# A nanobody against a phage repressor protein

The target was a phage repressor protein, possibly a single domain of it.

Target sequence: MRNYKLEKLQNGEIFVTSEKGNSMTPLIKSGQKHKLAPVKWEYCNKKDIVYCKVKGNFYTHLVKAKNDDKGLLIGNNKGGTNGWTKQVYGRVIEVL

The site combined a helical turn carrying Gln10 and Asn11, the following loop from Gly12 to Ile14, and a patch formed by Pro38, Val39, Lys40 and Tyr43. All structures and binding effects described here were computed, and none was measured.

Starting nanobody, numbered sequentially along the chain: EVQLVESGGGLVQAGGSLRLSCVASGIGANLDWMAWYRQPPGNERDWVATIKGDKITYADSVKGRFTVSRDNAKNTLYLQMNSLEPEDTATYYCWDIDRMIWGQGTLVTVSS

Modelled complex:
Amino acid sequence: MRNYKLEKLQNGEIFVTSEKGNSMTPLIKSGQKHKLAPVKWEYCNKKDIVYCKVKGNFYTHLVKAKNDDKGLLIGNNKGGTNGWTKQVYGRVIEVL
Amino acid sequence: EVQLVESGGGLVQAGGSLRLSCVASGIGANLDWMAWYRQPPGNERDWVATIKGDKITYADSVKGRFTVSRDNAKNTLYLQMNSLEPEDTATYYCWDIDRMIWGQGTLVTVSS
């Protein structure tokens, strides 16, 4: 299956998308439209919501911490942590 | 700080051509990952084309009519627009994706 979000972000596109799931409520509700823009991990800060890959899985989750050697610590809005990554592709710039 | 300045917009008749320029300036300026966007009146910004390194990709609506080029010596990104249609009327922006910086825009009006 093609990863349309990754393709669009790598093409430099800003676009509206949605996801199912409650791991980011109330910041993003299941099915809620949100706008992603391309970003490099170096430009991200704590509390940003990013589209990223951690240990082989894709997430739209929170930046919990930032470290120059490890990248960004990614986690959901329910206390869960996915891990550190530099594979950050997009940032949520608007929740619709 | 990097700054982007677009120019070359104006009024043109349908079927005509325009060449837009985007000049990048400031410390650290380069054109490695850049895009053209356009914002039609009353609408959101739409993606037009992206250059990343040597690879250029186009939106379907402009493919074959628009051409992106880059002159690194002049720190300038170009958009050659041919066979213009009234639907191409918009403010055109260049975007430095690496640095998340937009230009001020240049208005293109295509009259029927």

Each round altered the parent sequence, meaning the best design up to that point, and was judged against it. All swaps were in the binder.

## CDR2 at the target's Asn11

Round 1 made Thr50→Asn + Arg99→Tyr. Thr50 lay against target Asn11 and hydrogen-bonded to its backbone, while Arg99 only grazed target Tyr43. Predicted binding was essentially unchanged, and the parent stayed. Asn50 kept the contact without the hydrogen bond, but binder Trp47 gained one to the same backbone, perhaps compensating. Tyr99 remained peripheral.

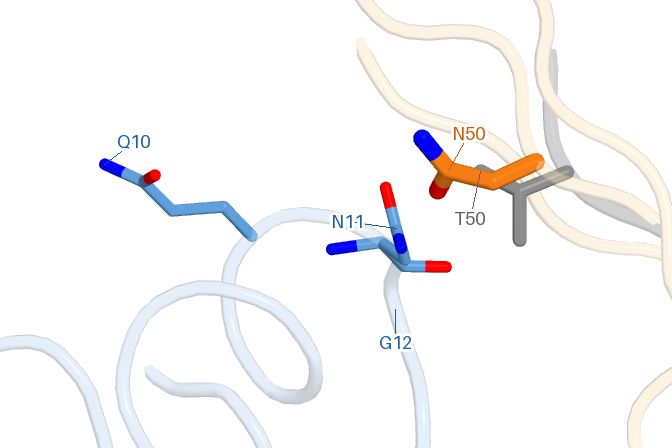
Thr50→Asn near target Gln10, Asn11 and Gly12, with the old side chain in gray, the new one in orange and target residues in blue. Dashes in these pictures mark polar contacts in a single prediction; a bond that most other predictions lack is treated as absent in the text.

Round 2 tried Thr50→Phe at the same Asn11 contact. The swap was predicted to impair binding and was dropped. No reliable pose emerged, plausibly because a large, nonpolar ring fitted poorly against the target's backbone.

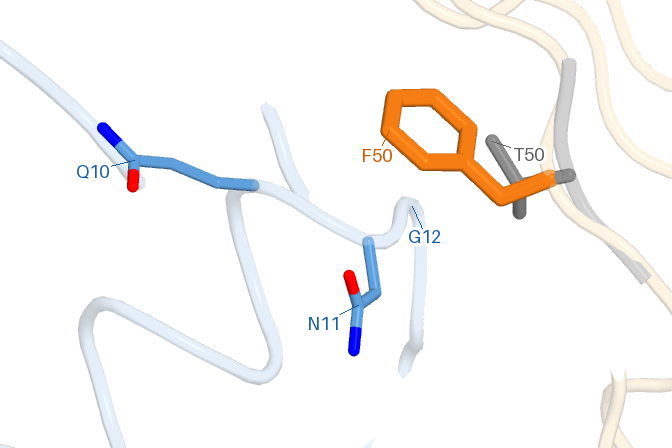
Thr50→Phe laid onto the earlier pose, beside target Gln10, Asn11 and Gly12.

In round 3, Thr50→Val replaced the hydroxyl of that Asn11-facing residue with a methyl group. By the model, this variant was far less likely to bind, and it could not be placed with confidence. Valine nearly matches threonine in shape, so the lost polarity was the probable cause.

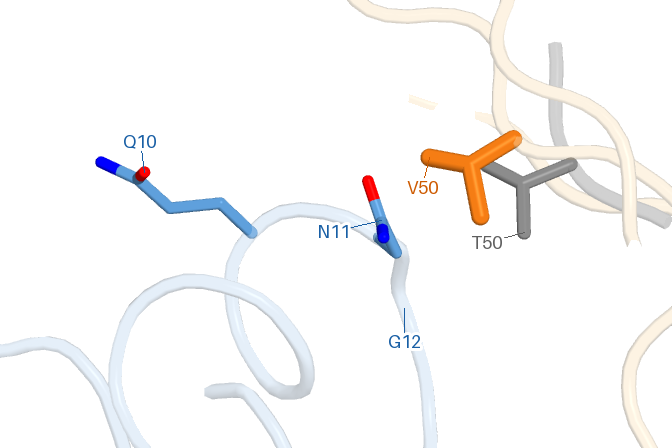
Thr50→Val with target Gln10, Asn11 and Gly12.

Round 4 removed the same threonine's methyl group through Thr50→Ser. This was predicted to stabilize the complex greatly, and the variant became the parent sequence. Ser50 kept the hydrogen bond to the Asn11 backbone, and binder Trp47 now touched Asn11. Binder Trp33 left Gln10 for Pro38 and Lys40, while a salt bridge from binder Glu44 to target Lys35 disappeared. The smaller side chain probably let both tryptophans settle more favorably.

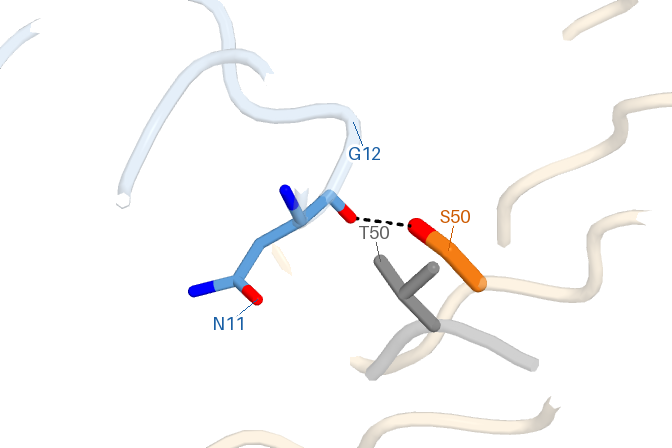
Thr50→Ser with target Asn11 and Gly12.

## CDR2 and CDR3 across the site

Round 5 combined Ser50→Asp + Asp98→Trp. Ser50 bonded to the Asn11 backbone, while Asp98 rested against target Lys40 and Tyr43 and formed a salt bridge with the lysine. The pair was predicted to impair binding severely, leaving no dependable pose. A charge beside the backbone or the loss of Lys40's partner could have been responsible.

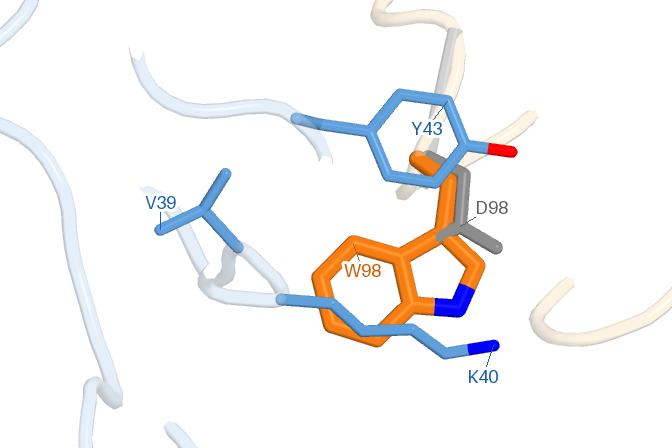
Asp98→Trp laid onto the earlier pose, near target Val39, Lys40 and Tyr43.

Ile97→Arg, in round 6, changed a residue nestled against target Gly12 and Pro38. The model made this variant much less likely to bind and found no convincing placement. A long, charged side chain presumably suited that nonpolar spot badly.

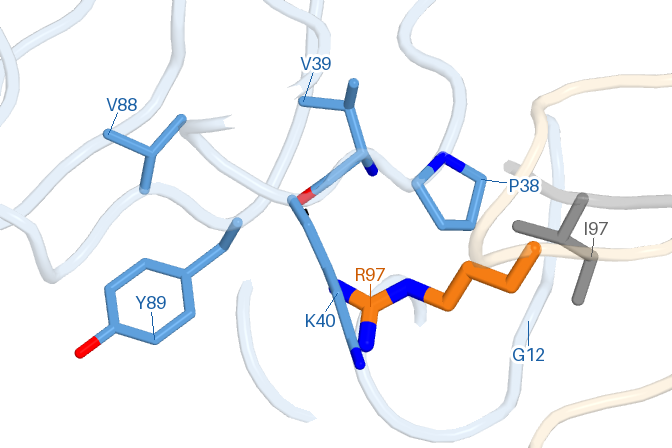
Ile97→Arg with target Gly12, Pro38, Val39, Lys40, Val88 and Tyr89.

Round 7 tested Lys52→Ala, shortening a residue that only brushed target Lys40. It was predicted to destabilize the complex sharply, and the pose became uncertain. So slight a contact did not explain the loss.

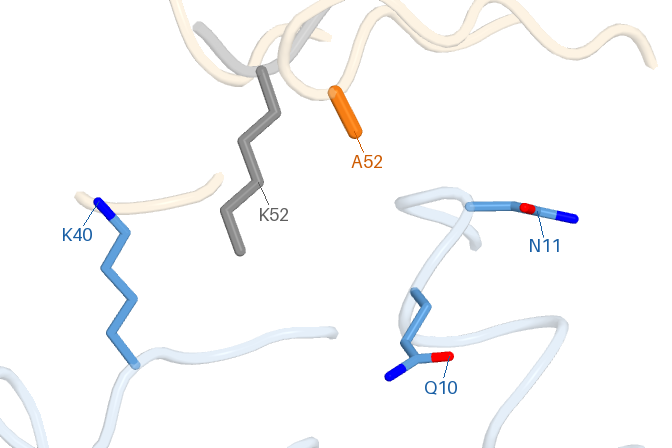
Lys52→Ala with target Gln10, Asn11 and Lys40.

Round 8 introduced Ala29→Ile + Thr57→Asn. Ala29 had no lasting target contact, and Thr57 just reached Asn11. The pair was predicted to improve binding, and both swaps entered the parent sequence. Asn57 lay more fully against Asn11, whereas Ile29 made no lasting contact. The closer fit may have helped, but neither swap was tested alone.

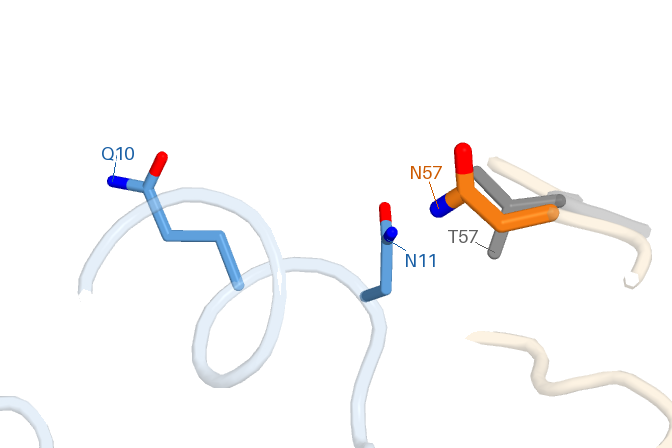
Thr57→Asn with target Gln10 and Asn11.

Round 9 applied Ser50→Thr + Asp98→Asn to the residues that held the Asn11 backbone and the Lys40 charge. The variant was less likely to bind, by the model, and was set aside. The pose shifted: Thr50 met Gly12, and Asn98 hydrogen-bonded to the Lys40 backbone and, through its own backbone, to target Arg91. The salt bridge vanished, binder Tyr37 lost its bonds to the Gly12 and Ile14 backbone, and binder Glu44 approached the like-charged target Glu94. These costs apparently outweighed the new contacts.

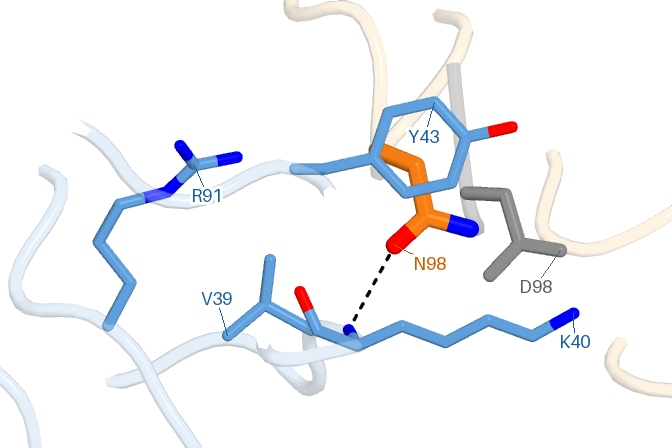
Asp98→Asn with target Val39, Lys40, Tyr43 and Arg91.

In round 10, Ile97→Val trimmed one carbon from the side chain touching Gly12 and Pro38. Even this small change was predicted to impair binding greatly. Val97 reached Pro38 but not Gly12, and binder Trp33 lost Lys40. Isoleucine's full length seemed necessary to span the two target segments.

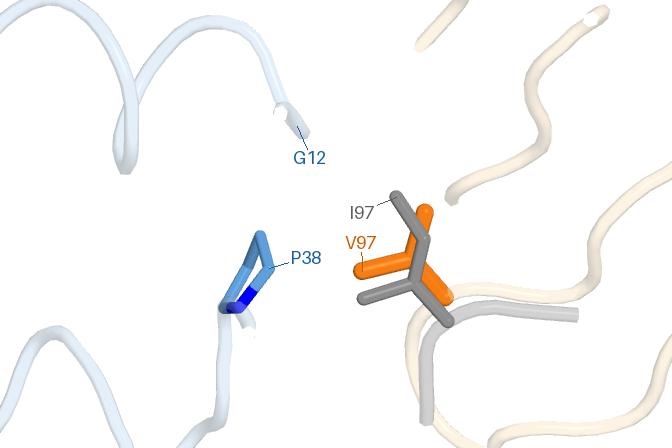
Ile97→Val with target Gly12 and Pro38.

Round 11 paired Asn57→Lys + Asp98→Met, altering one contact with Asn11 and another with Lys40 and Tyr43. The combination was predicted to destabilize the complex and was not kept. Lys57 hydrogen-bonded to Asn11, and Met98 lay along Val39, Lys40 and Tyr43. The missing salt bridge was a plausible cause, although the two effects were not separated.

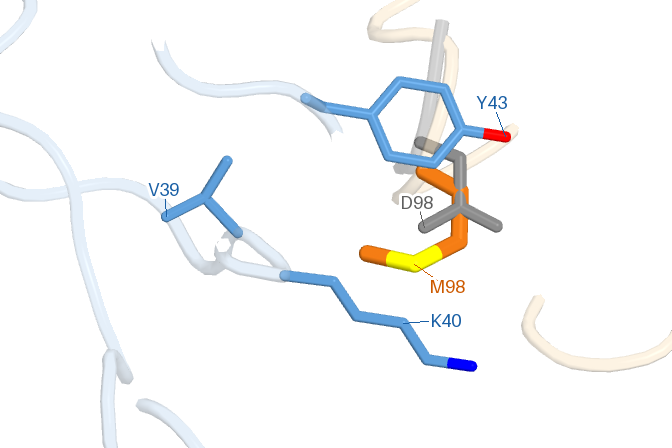
Asp98→Met with target Val39, Lys40 and Tyr43.

## CDR1 at the target's Lys40

Round 12 made Asp32→Tyr, replacing another salt-bridge partner of target Lys40. By the model, the variant was far less likely to bind, with no trustworthy pose. A neutral ring presumably could not replace the charge pairing.

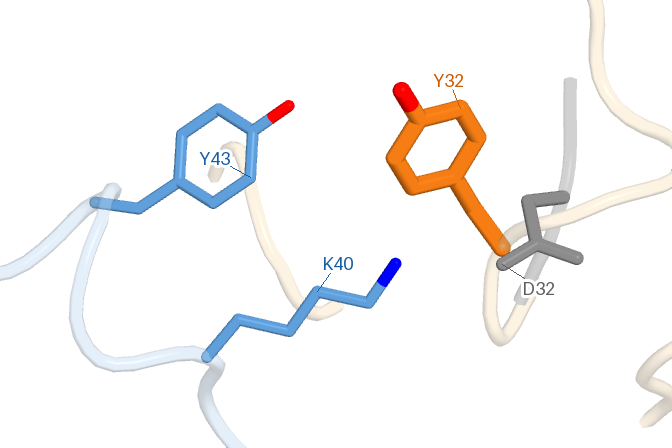
Asp32→Tyr with target Lys40 and Tyr43.

Round 13 reversed the charge facing Lys40 with Asp32→Arg. This was predicted to destabilize the complex severely, and the binder again lacked a clear placement. Repulsion may have contributed, but both substitutions pointed to a need for the acid. Asp32 stayed.

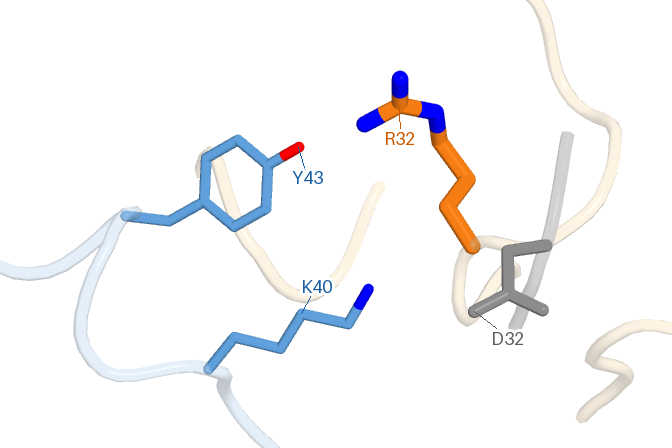
Asp32→Arg with target Lys40 and Tyr43.

## CDR2 along the helical turn

Round 14 tried Asn57→Arg, where the asparagine rested against Asn11. The variant was more likely to bind, by the model, and became the parent sequence. Arg57 lay across Gln10 and Asn11 and hydrogen-bonded to the latter. Binder Trp47 gained a bond to the Asn11 backbone and Trp95 reached Pro38, although Tyr37 lost its packing against Ile14. Arginine's reach and hydrogen-bond donors probably suited these polar residues.

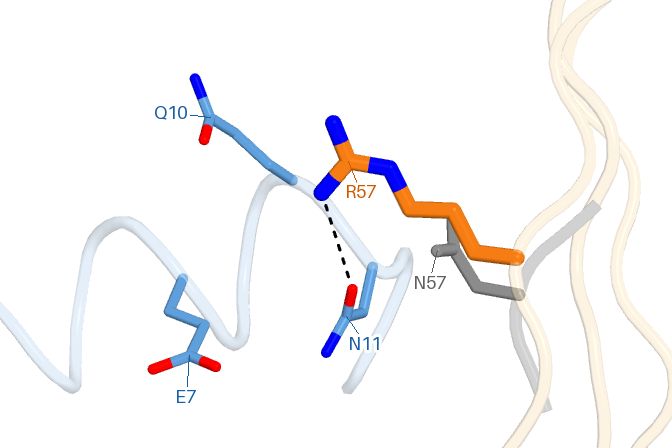
Asn57→Arg with target Glu7, Gln10 and Asn11.

Round 15 changed two residues without persistent target contacts, Asp54→Ser + Ile56→Thr. Predicted binding stayed about level, so the parent was retained. Neither new residue engaged the target, which probably explained the tolerance, although binder Trp95 lost Pro38.

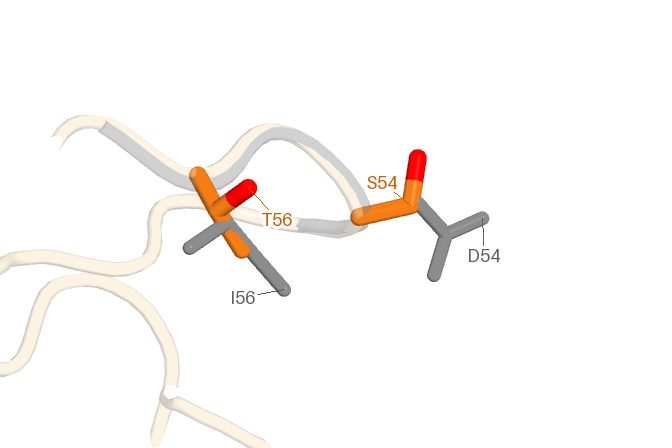
Asp54→Ser + Ile56→Thr, with no target residue close enough to draw.

Round 16 combined Asp54→Ser + Arg57→Asn, changing one residue away from the target and one spanning Gln10 and Asn11. The pair was predicted to impair binding and was discarded. Asn57 touched only Asn11, and the gains at Trp47 and Trp95 were undone. This mirrored round 14, implicating the loss of arginine.

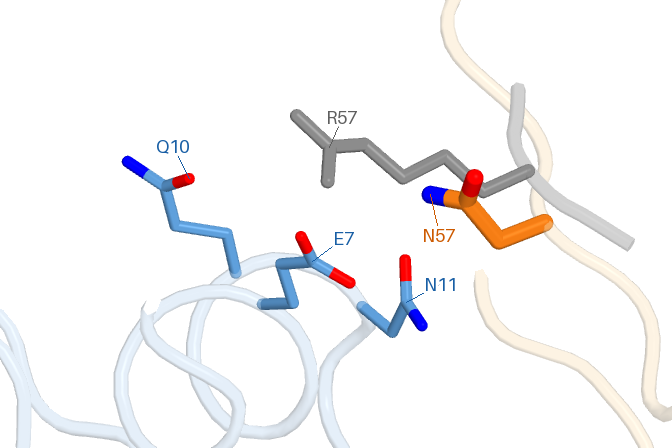
Arg57→Asn with target Glu7, Gln10 and Asn11.

Lys52→Trp, in round 17, enlarged the residue that skimmed target Lys40. The model rated this variant much less likely to bind and gave no firm pose. Since alanine had also fared badly, crowding alone was an inadequate explanation. Lysine may have served a role that its target contacts did not reveal.

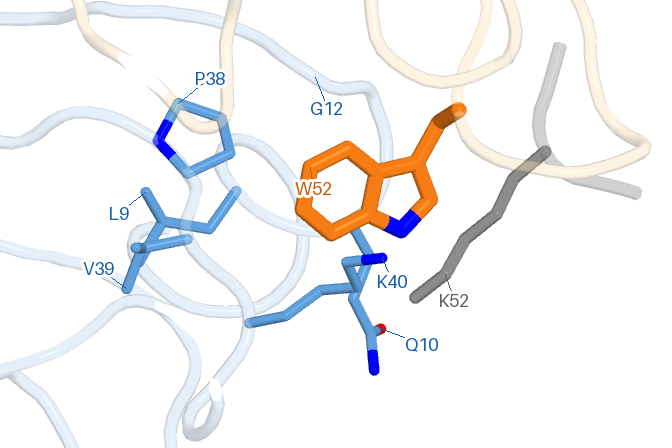
Lys52→Trp with target Leu9, Gln10, Gly12, Pro38, Val39 and Lys40.

## The CDR3 and CDR1 loops

Round 18 tested Asp98→Asn alone, neutralizing the residue that touched Tyr43 and paired with Lys40. It was predicted to destabilize the complex and was not adopted. Asn98 kept both neighbors and hydrogen-bonded to the Lys40 backbone, but the salt bridge was gone. Binder Trp33 and Ile97 also lost Gly12, and Trp95 lost Pro38. Because the shape hardly changed, the charge was probably what mattered.

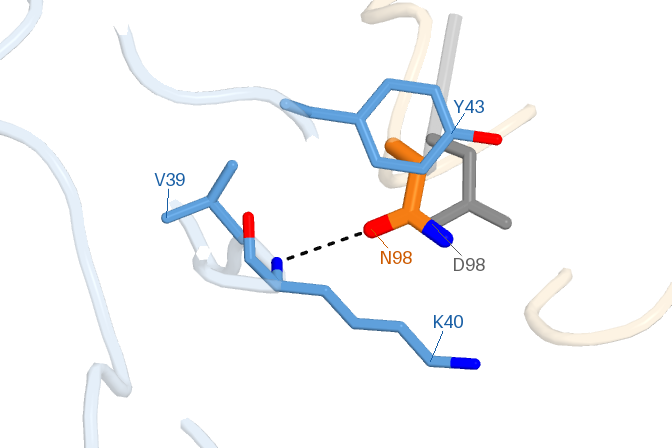
Asp98→Asn with target Val39, Lys40 and Tyr43.

Round 19 made Asn30→Asp at a position with no regular target contact. The swap was predicted to impair binding greatly, and the parent stood. Asp30 did not engage the target either, yet binder Asp32 and Trp33 both lost Lys40, and Arg57 lost Gln10. Trp33 returned to Gln10 and the Glu44 bridge to Lys35 reappeared, as in the starting design. The added charge may have disturbed CDR1 indirectly.

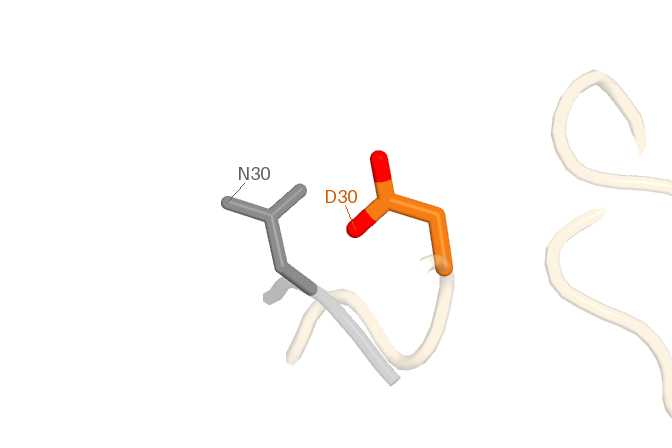
Asn30→Asp, with the old binder laid onto the new pose and no target residue close enough to draw.

## The complete interface

The best design came from round 14 and carried Ala29→Ile + Thr50→Ser + Thr57→Arg relative to the start. By the model, it was far more likely to bind than the starting nanobody, and its interface was predicted with confidence.

Final sequence: EVQLVESGGGLVQAGGSLRLSCVASGIGINLDWMAWYRQPPGNERDWVASIKGDKIRYADSVKGRFTVSRDNAKNTLYLQMNSLEPEDTATYYCWDIDRMIWGQGTLVTVSS

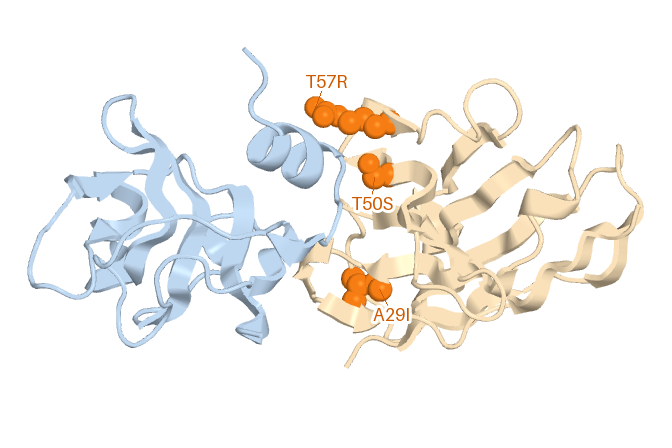
The final complex, with the target in pale blue, the binder in pale orange and side chains that differ from the start as orange spheres.

At target Asn11, the predictions favored a small hydroxyl side chain at binder position 50 and the long, polar Arg57, which also covered Gln10. At target Lys40, they favored acids at both 32 and 98. Between these polar anchors, Ile97 and Trp33 covered Gly12 and Pro38. Binder Tyr37, Trp47, Trp95 and Trp102 completed the interface along target Asn11 to Ile14, although none of the aromatic residues was varied.

The predictions argued against nonpolar residues at 50, a shorter or charged residue at 97, and the removal of either acid facing Lys40. They also favored keeping Lys52 and avoiding an acid at 30, even though those positions made little or no direct contact with the target.